Nanobody variants against an FHA domain-containing protein

Target, an FHA domain-containing protein from Pseudomonadota: MAILAQLVDDVVVSKFDLKPGQLTIGRHPDNDVMIDDISVSGHHAVIEVVSSKYLDGALEFFIVDKGSKNGTFINEQSVNERERLVDGDVVRLAWNKFKLIDDGGNQLASTAHVLQ

Starting nanobody (both chains are numbered sequentially): QVQLQESGGGLVQAGGSLRLSCTTSGFTISTSVLSWFRQAPGEEREFVGAIMGYGGRTWYADSVEGRFTISRDNAKNTFYLQMNSLKTEDTAVYYCARREPLSGGLMFSKSDTVWGQGTQVTVSS

Predicted starting complex, target first:
């Protein structure tokens, strides 16, 4: 199971299921995830979800910037065109942050729960 | 319960006009994304236009821009599709739809769409 979790002030406020195929994100209402924020491009980015050809049931994730005006970022590093995503990566579309959570990923790498 | 009911469909000659209404209940339309879609036989459902809950901004498919107008009447819980200069290619079942904002009020998921039953529009040559 994999989700894209919306973050506001580092708190998860919404979740979007990630299934094989594409999840379109942008300001245009025809996107799978519509963001009503003028800083977001109409067709801002796409998350590609690919079934692994080596391990049945495993998923691979990529983010594609569709020529956005204000950019797409992984852990605050700019995405030029297409970049791989892994469990725990923080994706930012303009000022809107998300976290990739993949149940098959290494959950012990999430240190936020243990610091408190 | 959230409900949407289309009305105003019918038979019209090419070049004519129709106004579709979508009467809603169970939600506040001024904060929703309110949309019109259409589906011709054997085709996928096609986006026609939307009115945004925040700011009232409208969006239209290229094929209808300049001919169709979306508006809403919050007091009547109704939104409308005014269709002018109709063409035979506009023949379809028209559906109204809505999405509520997710937590935080800025994001909407297509998978959360609630649909009306549809109303037939037939444009004769």

All structures here are modeled, so every effect on binding is a prediction rather than a measurement.

1. Trp59, in the binder's CDR2, lies against the target's loop residues Arg27, His28 and Pro29. What does the swap W59L do? Prediction: The predicted effect is strongly negative, and the starting design remains the current lead. The variant has no reliable placement on the target. Leucine is still hydrophobic, but it probably cannot cover this loop as the broad indole ring does.

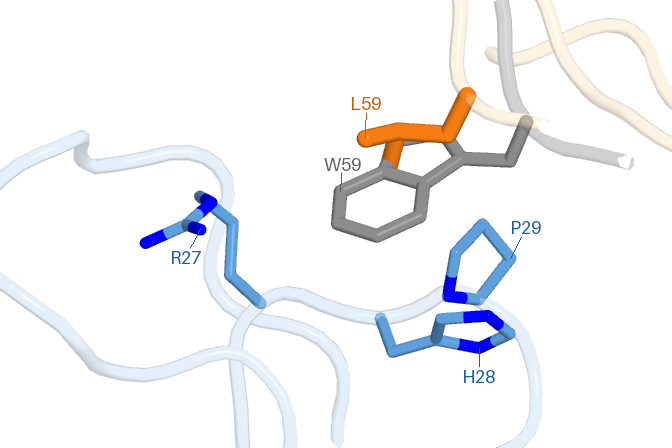
W59L beside target Arg27, His28 and Pro29, with the old side chain in gray, the new one in orange and target residues in blue. These views use one predicted model apiece and draw its polar contacts as dashes; a bond that most other predictions lack is treated as absent in the text.

2. Binder Val33 in CDR1 and Met52 in CDR2 both touch target Met34. How does V33I+M52L compare with the start? Prediction: The pair is predicted to strengthen binding and becomes the current lead. Ile33 still meets target Met34, while Leu52 only grazes Met34 and Asp36. Isoleucine's extra carbon may fill space beside the methionine, although neither swap can be credited separately.

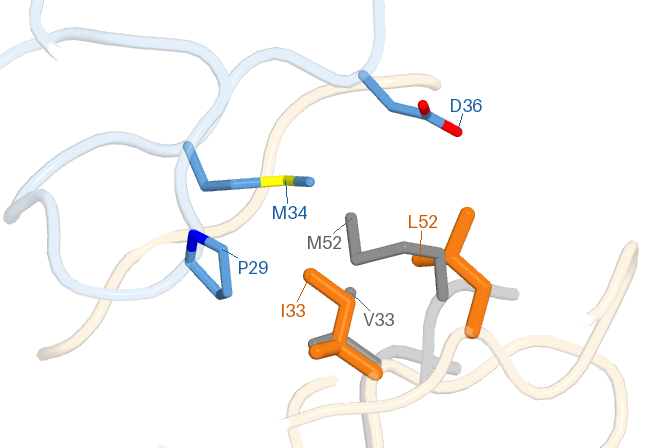
V33I+M52L with target Pro29, Met34 and Asp36.

3. In CDR3, Leu106 rests against target Asp36 and hydrogen-bonds with it backbone to backbone. Binder Lys110 forms a salt bridge with target Asp30 and bonds to the backbones of Asp30 and Asp32. What follows from L106D+K110D? Prediction: Predicted binding is far weaker, so both swaps are dropped. No dependable bound arrangement emerges. Placing carboxylates beside the target's aspartates likely causes repulsion, on top of removing the lysine's salt bridge.

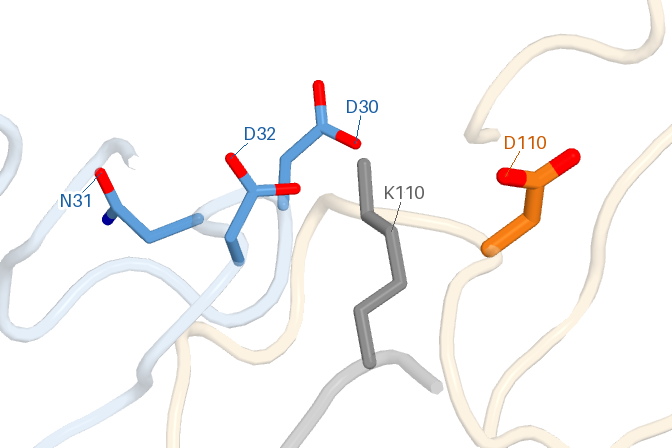
K110D laid onto the earlier design's pose, with target Asp30, Asn31 and Asp32.

4. Arg99 in CDR3 donates a hydrogen bond to the backbone of target Pro29. What is the effect of R99Y? Prediction: The swap is computed to be highly unfavorable, and Arg99 stays. The model cannot settle on a complex. Tyrosine can also donate a hydrogen bond, but its rigid ring may not deliver it to the same carbonyl, and it lacks a positive charge to complement this acidic loop.

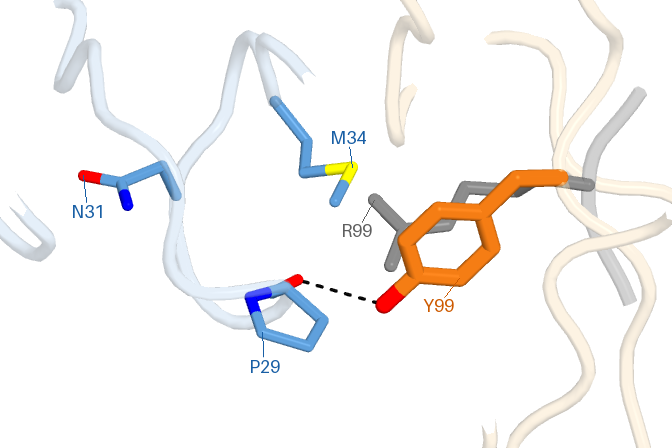
R99Y with target Pro29, Asn31 and Met34.

5. Leu106 in CDR3 touches target Asp36 and shares a backbone hydrogen bond with it. How does L106Y fare? Prediction: The predicted effect is positive, and Tyr106 joins Ile33 and Leu52 in the current lead. It keeps both interactions with target Asp36, leans on Ile35 and hydrogen-bonds to Gln6 and Asn96. The gain plausibly comes from a ring that covers nonpolar surface while carrying a hydroxyl to polar partners that leucine's side chain cannot use.

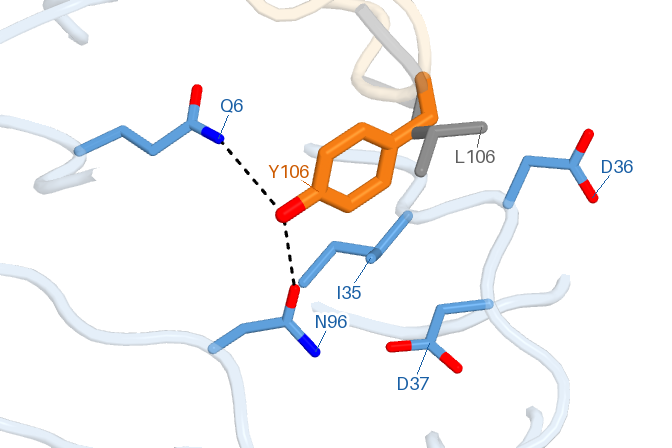
L106Y with target Gln6, Ile35, Asp36 and Asn96.

6. In CDR3, Ser103 bonds to the backbone of target Val13, Met107 nestles among target Gln6, Phe16, Ile35, Asn96 and Phe98, and Ser109 touches target Phe16. What does S103Q+M107S+S109M do? Prediction: It is predicted to weaken binding greatly, leaving the current lead unchanged. Gln103 makes a backbone hydrogen bond with target Ser14, and Met109 still touches target Phe16. Ser107 offers only a hydrogen bond to target Gln6, while binder Tyr106 loses its bond to target Asn96. Emptying the largely hydrophobic pocket around Met107 is a likely cost, though the swaps are not separated here.

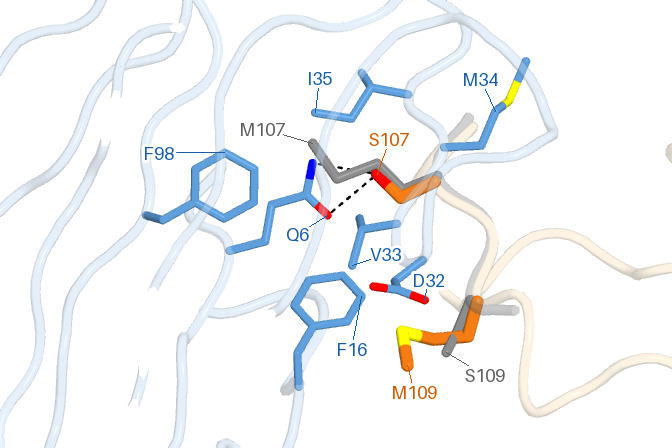
M107S+S109M with target Gln6, Phe16, Ile35 and Phe98.

7. CDR3's Leu102 contacts target Ser14 and Phe16, its Tyr106 reaches target Gln6, Ile35, Asp36 and Asn96, and its Phe108 lies along target Met34. What happens with L102D+Y106T+F108Y? Prediction: Predicted binding is much weaker, and the design is set aside. Asp102 hydrogen-bonds to target Ser14 but leaves Phe16, Thr106 retains only the backbone bond to target Asp36, and Tyr108 preserves the phenylalanine's contacts. The lost side-chain contacts at binder positions 102 and 106 are the likeliest explanation.

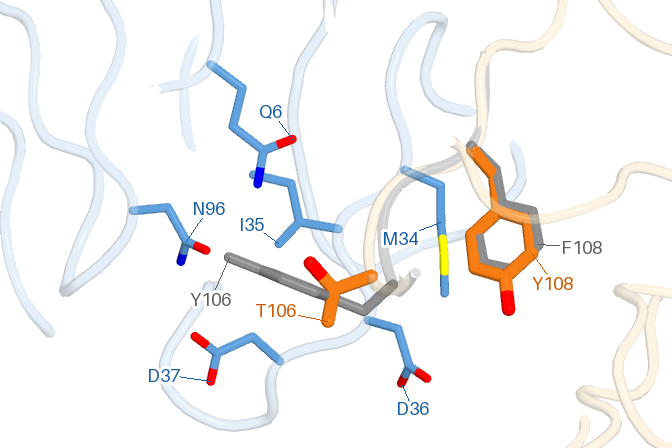
Y106T+F108Y with target Gln6, Met34, Ile35, Asp36 and Asn96.

8. Within CDR3, Arg99 and Ser103 bond to the target backbone at Pro29 and Val13, respectively, and Leu102 meets target Ser14 and Phe16. How does R99H+L102I+S103T compare? Prediction: The combination is computed to be very unfavorable and is not kept. Its placement is too uncertain to read contacts from. Histidine may be too short to stand in for arginine, and the two beta-branched residues may constrain the loop.

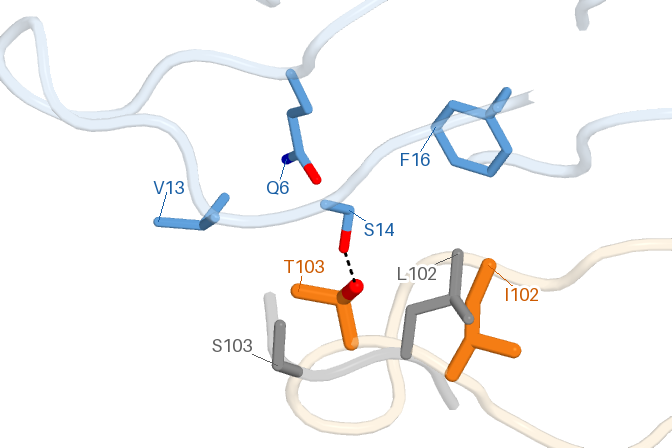
L102I+S103T with target Gln6, Val13, Ser14 and Phe16.

9. Ala50 in CDR2 sits against target Pro29. What comes of A50L? Prediction: The predicted effect is large and negative, so alanine stays. No trustworthy complex is obtained. Binder Phe47 and Trp59 also gather around that proline, which suggests there is room for a methyl group but not for leucine.

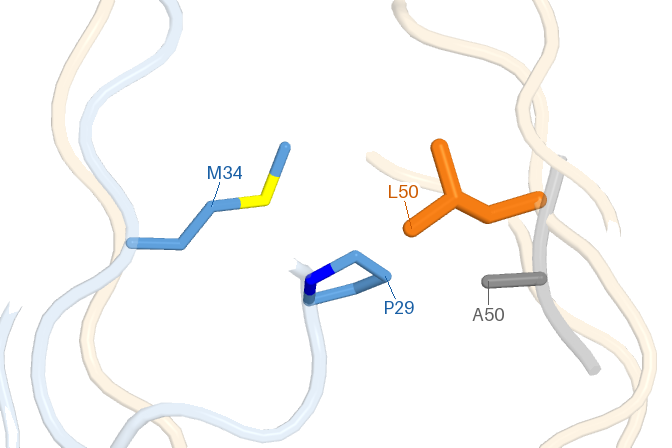
A50L with target Pro29 and Met34.

10. Met107 in CDR3 occupies the pocket formed by target Gln6, Phe16, Ile35, Asn96 and Phe98. What does M107I change? Prediction: Predicted binding is about the same, and the current lead keeps methionine. Ile107 touches the same target residues except Asn96. The pocket appears to accept a differently shaped hydrophobic side chain of similar size.

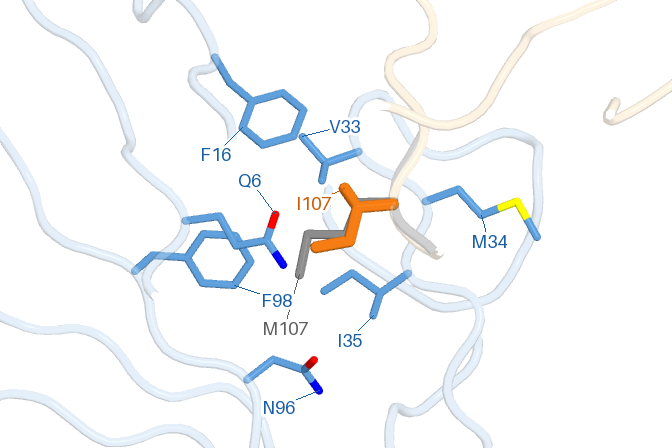
M107I with target Gln6, Phe16, Ile35, Asn96 and Phe98.

11. Ile33 in CDR1 touches target Met34, Tyr54 in CDR2 hydrogen-bonds to target Asp36, and Gly104 in CDR3 has no consistent partner. What is the result of I33L+Y54P+G104K? Prediction: The set is computed to be favorable, and all three swaps enter the current lead. Leu33 reaches target Pro29 as well as Met34, and Lys104 lies across target Val8 and Val13, presumably using its hydrocarbon stem. Pro54 makes no lasting contact, and binder Leu102 slips off target Ser14. The added nonpolar packing may outweigh these losses, but each swap's share is unknown.

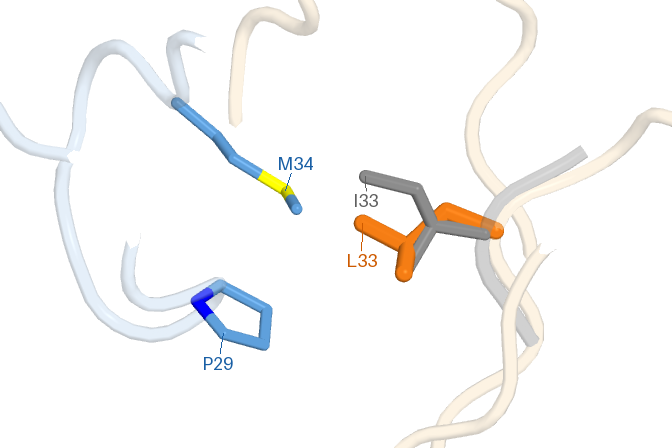
I33L with target Pro29 and Met34.

12. In CDR3, Arg99 bonds to the backbone of target Pro29, Ser109 touches target Phe16, and Lys110 engages target Asp30 and Asp32. How does R99E+S109N+K110F fare? Prediction: It is predicted to weaken binding sharply, and the current lead stands. The binder cannot be positioned with confidence. Removing two positive charges and adding a negative one probably makes a poor match for the target's acidic loop.

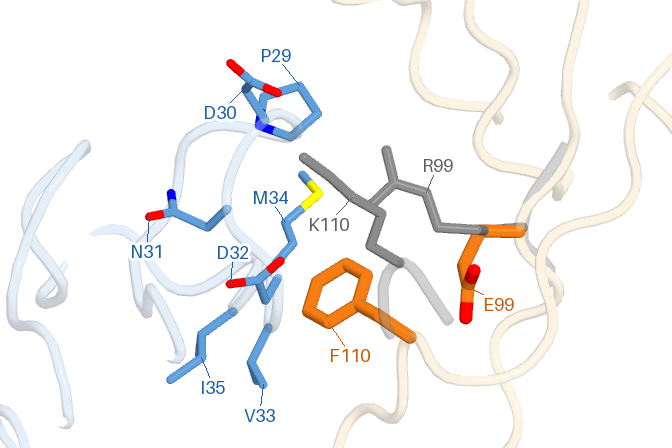
R99E+K110F laid onto the earlier design's pose, with target Pro29, Asp30, Asn31 and Asp32.

13. Leu33 in CDR1 contacts target Pro29 and Met34. In CDR3, Lys104 covers target Val8 and Val13, and Phe108 holds target Met34 through packing and a backbone bond. What does L33F+K104R+F108E do? Prediction: Predicted binding is far weaker, so nothing carries forward. Phe33 keeps the leucine's partners, Arg104 retains only target Val8, and Glu108 leaves target Met34 and merely brushes Asp32. Binder Arg99, Gly105 and Tyr106 gain contacts, while Ala50, Trp59 and Leu102 lose packing. A carboxylate near target Asp32 could drive this rearrangement, as could the bulkier Phe33.

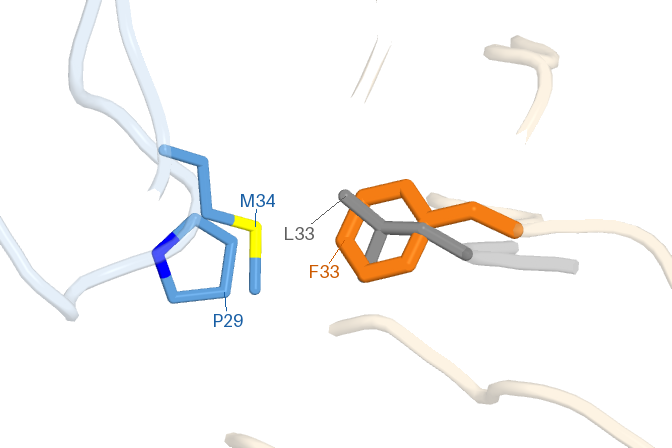
L33F with target Pro29 and Met34.

14. Arg57 in CDR2 forms a salt bridge with target Asp36, while CDR3's Ser103 and Phe108 bond to the target backbone at Val13 and Met34. What follows from R57Y+S103N+F108Q? Prediction: The predicted effect is negative, and the current lead is retained. Tyr57 finds no stable partner, Asn103 touches target Val13 and makes a backbone bond with Gln6, and Gln108 only skims target Asp32. Binder Arg99 and Gly105 gain bonds to the target backbone, but Lys104 leaves target Val13 and Tyr106 loses its bonds to target Gln6 and Asp36. The shift partly resembles that in design 13, suggesting that Phe108 helps keep CDR3 aligned.

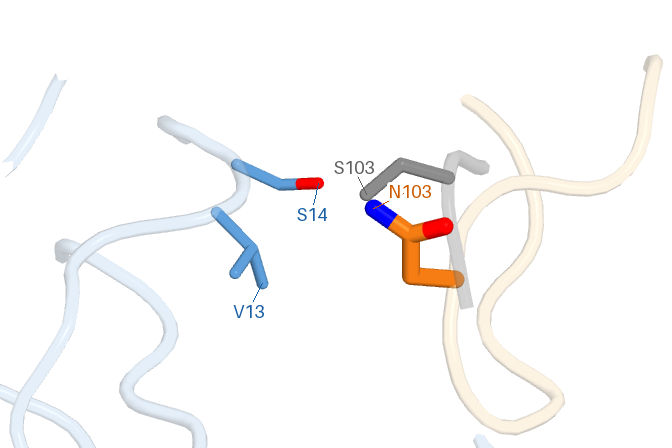
S103N with target Val13 and Ser14.

15. Met107 in CDR3 is still surrounded by target Gln6, Phe16, Ile35, Asn96 and Phe98. What is the effect of M107Q? Prediction: This swap is computed to be strongly unfavorable, and methionine remains. Gln107 touches and hydrogen-bonds to target Gln6 but abandons the rest of the pocket. Glutamine is about as long as methionine, and isoleucine is tolerated, so polarity is the probable problem.

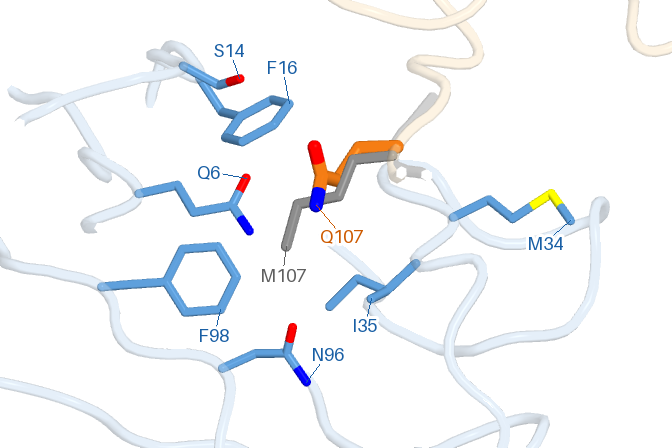
M107Q with target Gln6, Phe16, Ile35, Asn96 and Phe98.

16. In CDR3, Arg99 bonds to the backbone of target Pro29, Leu102 touches target Phe16, and Tyr106 engages target Gln6, Ile35, Asp36 and Asn96. How does R99M+L102Y+Y106K compare? Prediction: Predicted binding is much weaker, and the swaps are discarded. Met99 hardly reaches target Pro29, Tyr102 meets target Ser14 and Phe16, and Lys106 keeps only the backbone bond to target Asp36. Binder Ser103 trades target Val13 for Gln6, and binder Lys104 leaves both target valines. Losing the side-chain hydrogen bonds of Arg99 and Tyr106 plausibly contributes.

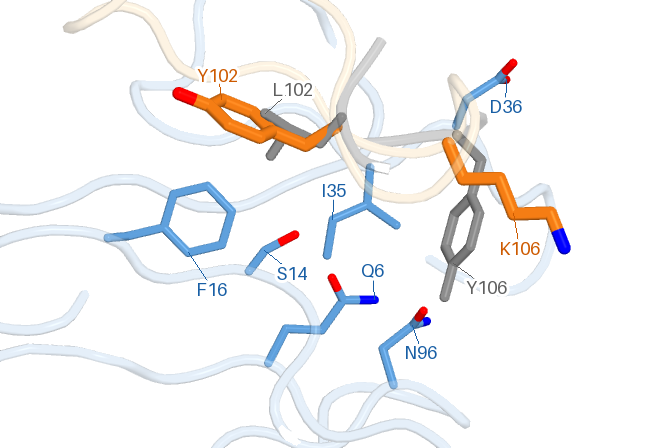
L102Y+Y106K with target Gln6, Ser14, Phe16, Ile35, Asp36 and Asn96.

The best overall is design 11, whose modeled interface is confident and whose predicted binding is far stronger than the start's. It differs from the start by V33L+M52L+Y54P+G104K+L106Y.

Its sequence: QVQLQESGGGLVQAGGSLRLSCTTSGFTISTSLLSWFRQAPGEEREFVGAILGPGGRTWYADSVEGRFTISRDNAKNTFYLQMNSLKTEDTAVYYCARREPLSKGYMFSKSDTVWGQGTQVTVSS

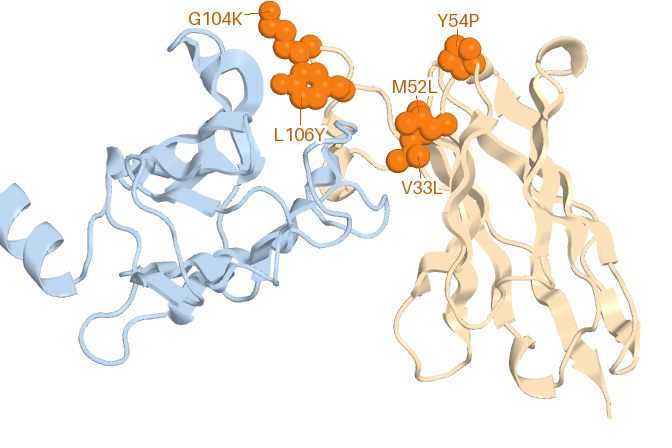
The whole final complex, with the target in pale blue, the binder in pale orange and the side chains that differ from the start as orange spheres.

The predictions favor a binder whose CDR3 pairs with the target backbone at Asp32, Met34 and Asp36, using binder positions 110, 108 and 106. Along that stretch, single swaps support tyrosine at 106, where it reaches target Gln6 and Asn96, and a hydrophobic methionine or isoleucine at 107, facing target Phe16, Ile35 and Phe98. Combined swaps suggest an aromatic residue at 108 and lysine at 110.

Around the target's Pro29 loop, the predictions favor a broad Trp59, a small Ala50 and the long, positively charged Arg99, with framework Phe47 also in contact. The best design adds aliphatic residues at binder positions 33, 52 and 102, Ser103 and Lys104 against the target's Val13 strand, and Arg57 opposite target Asp36, although none of these is varied alone.

The changes to avoid are polar side chains at binder position 107, extra bulk at 50 and loss of the ring at 59 or the arginine at 99. Acidic residues facing the target's aspartates are also predicted to be poor choices, on the less direct evidence of combined swaps.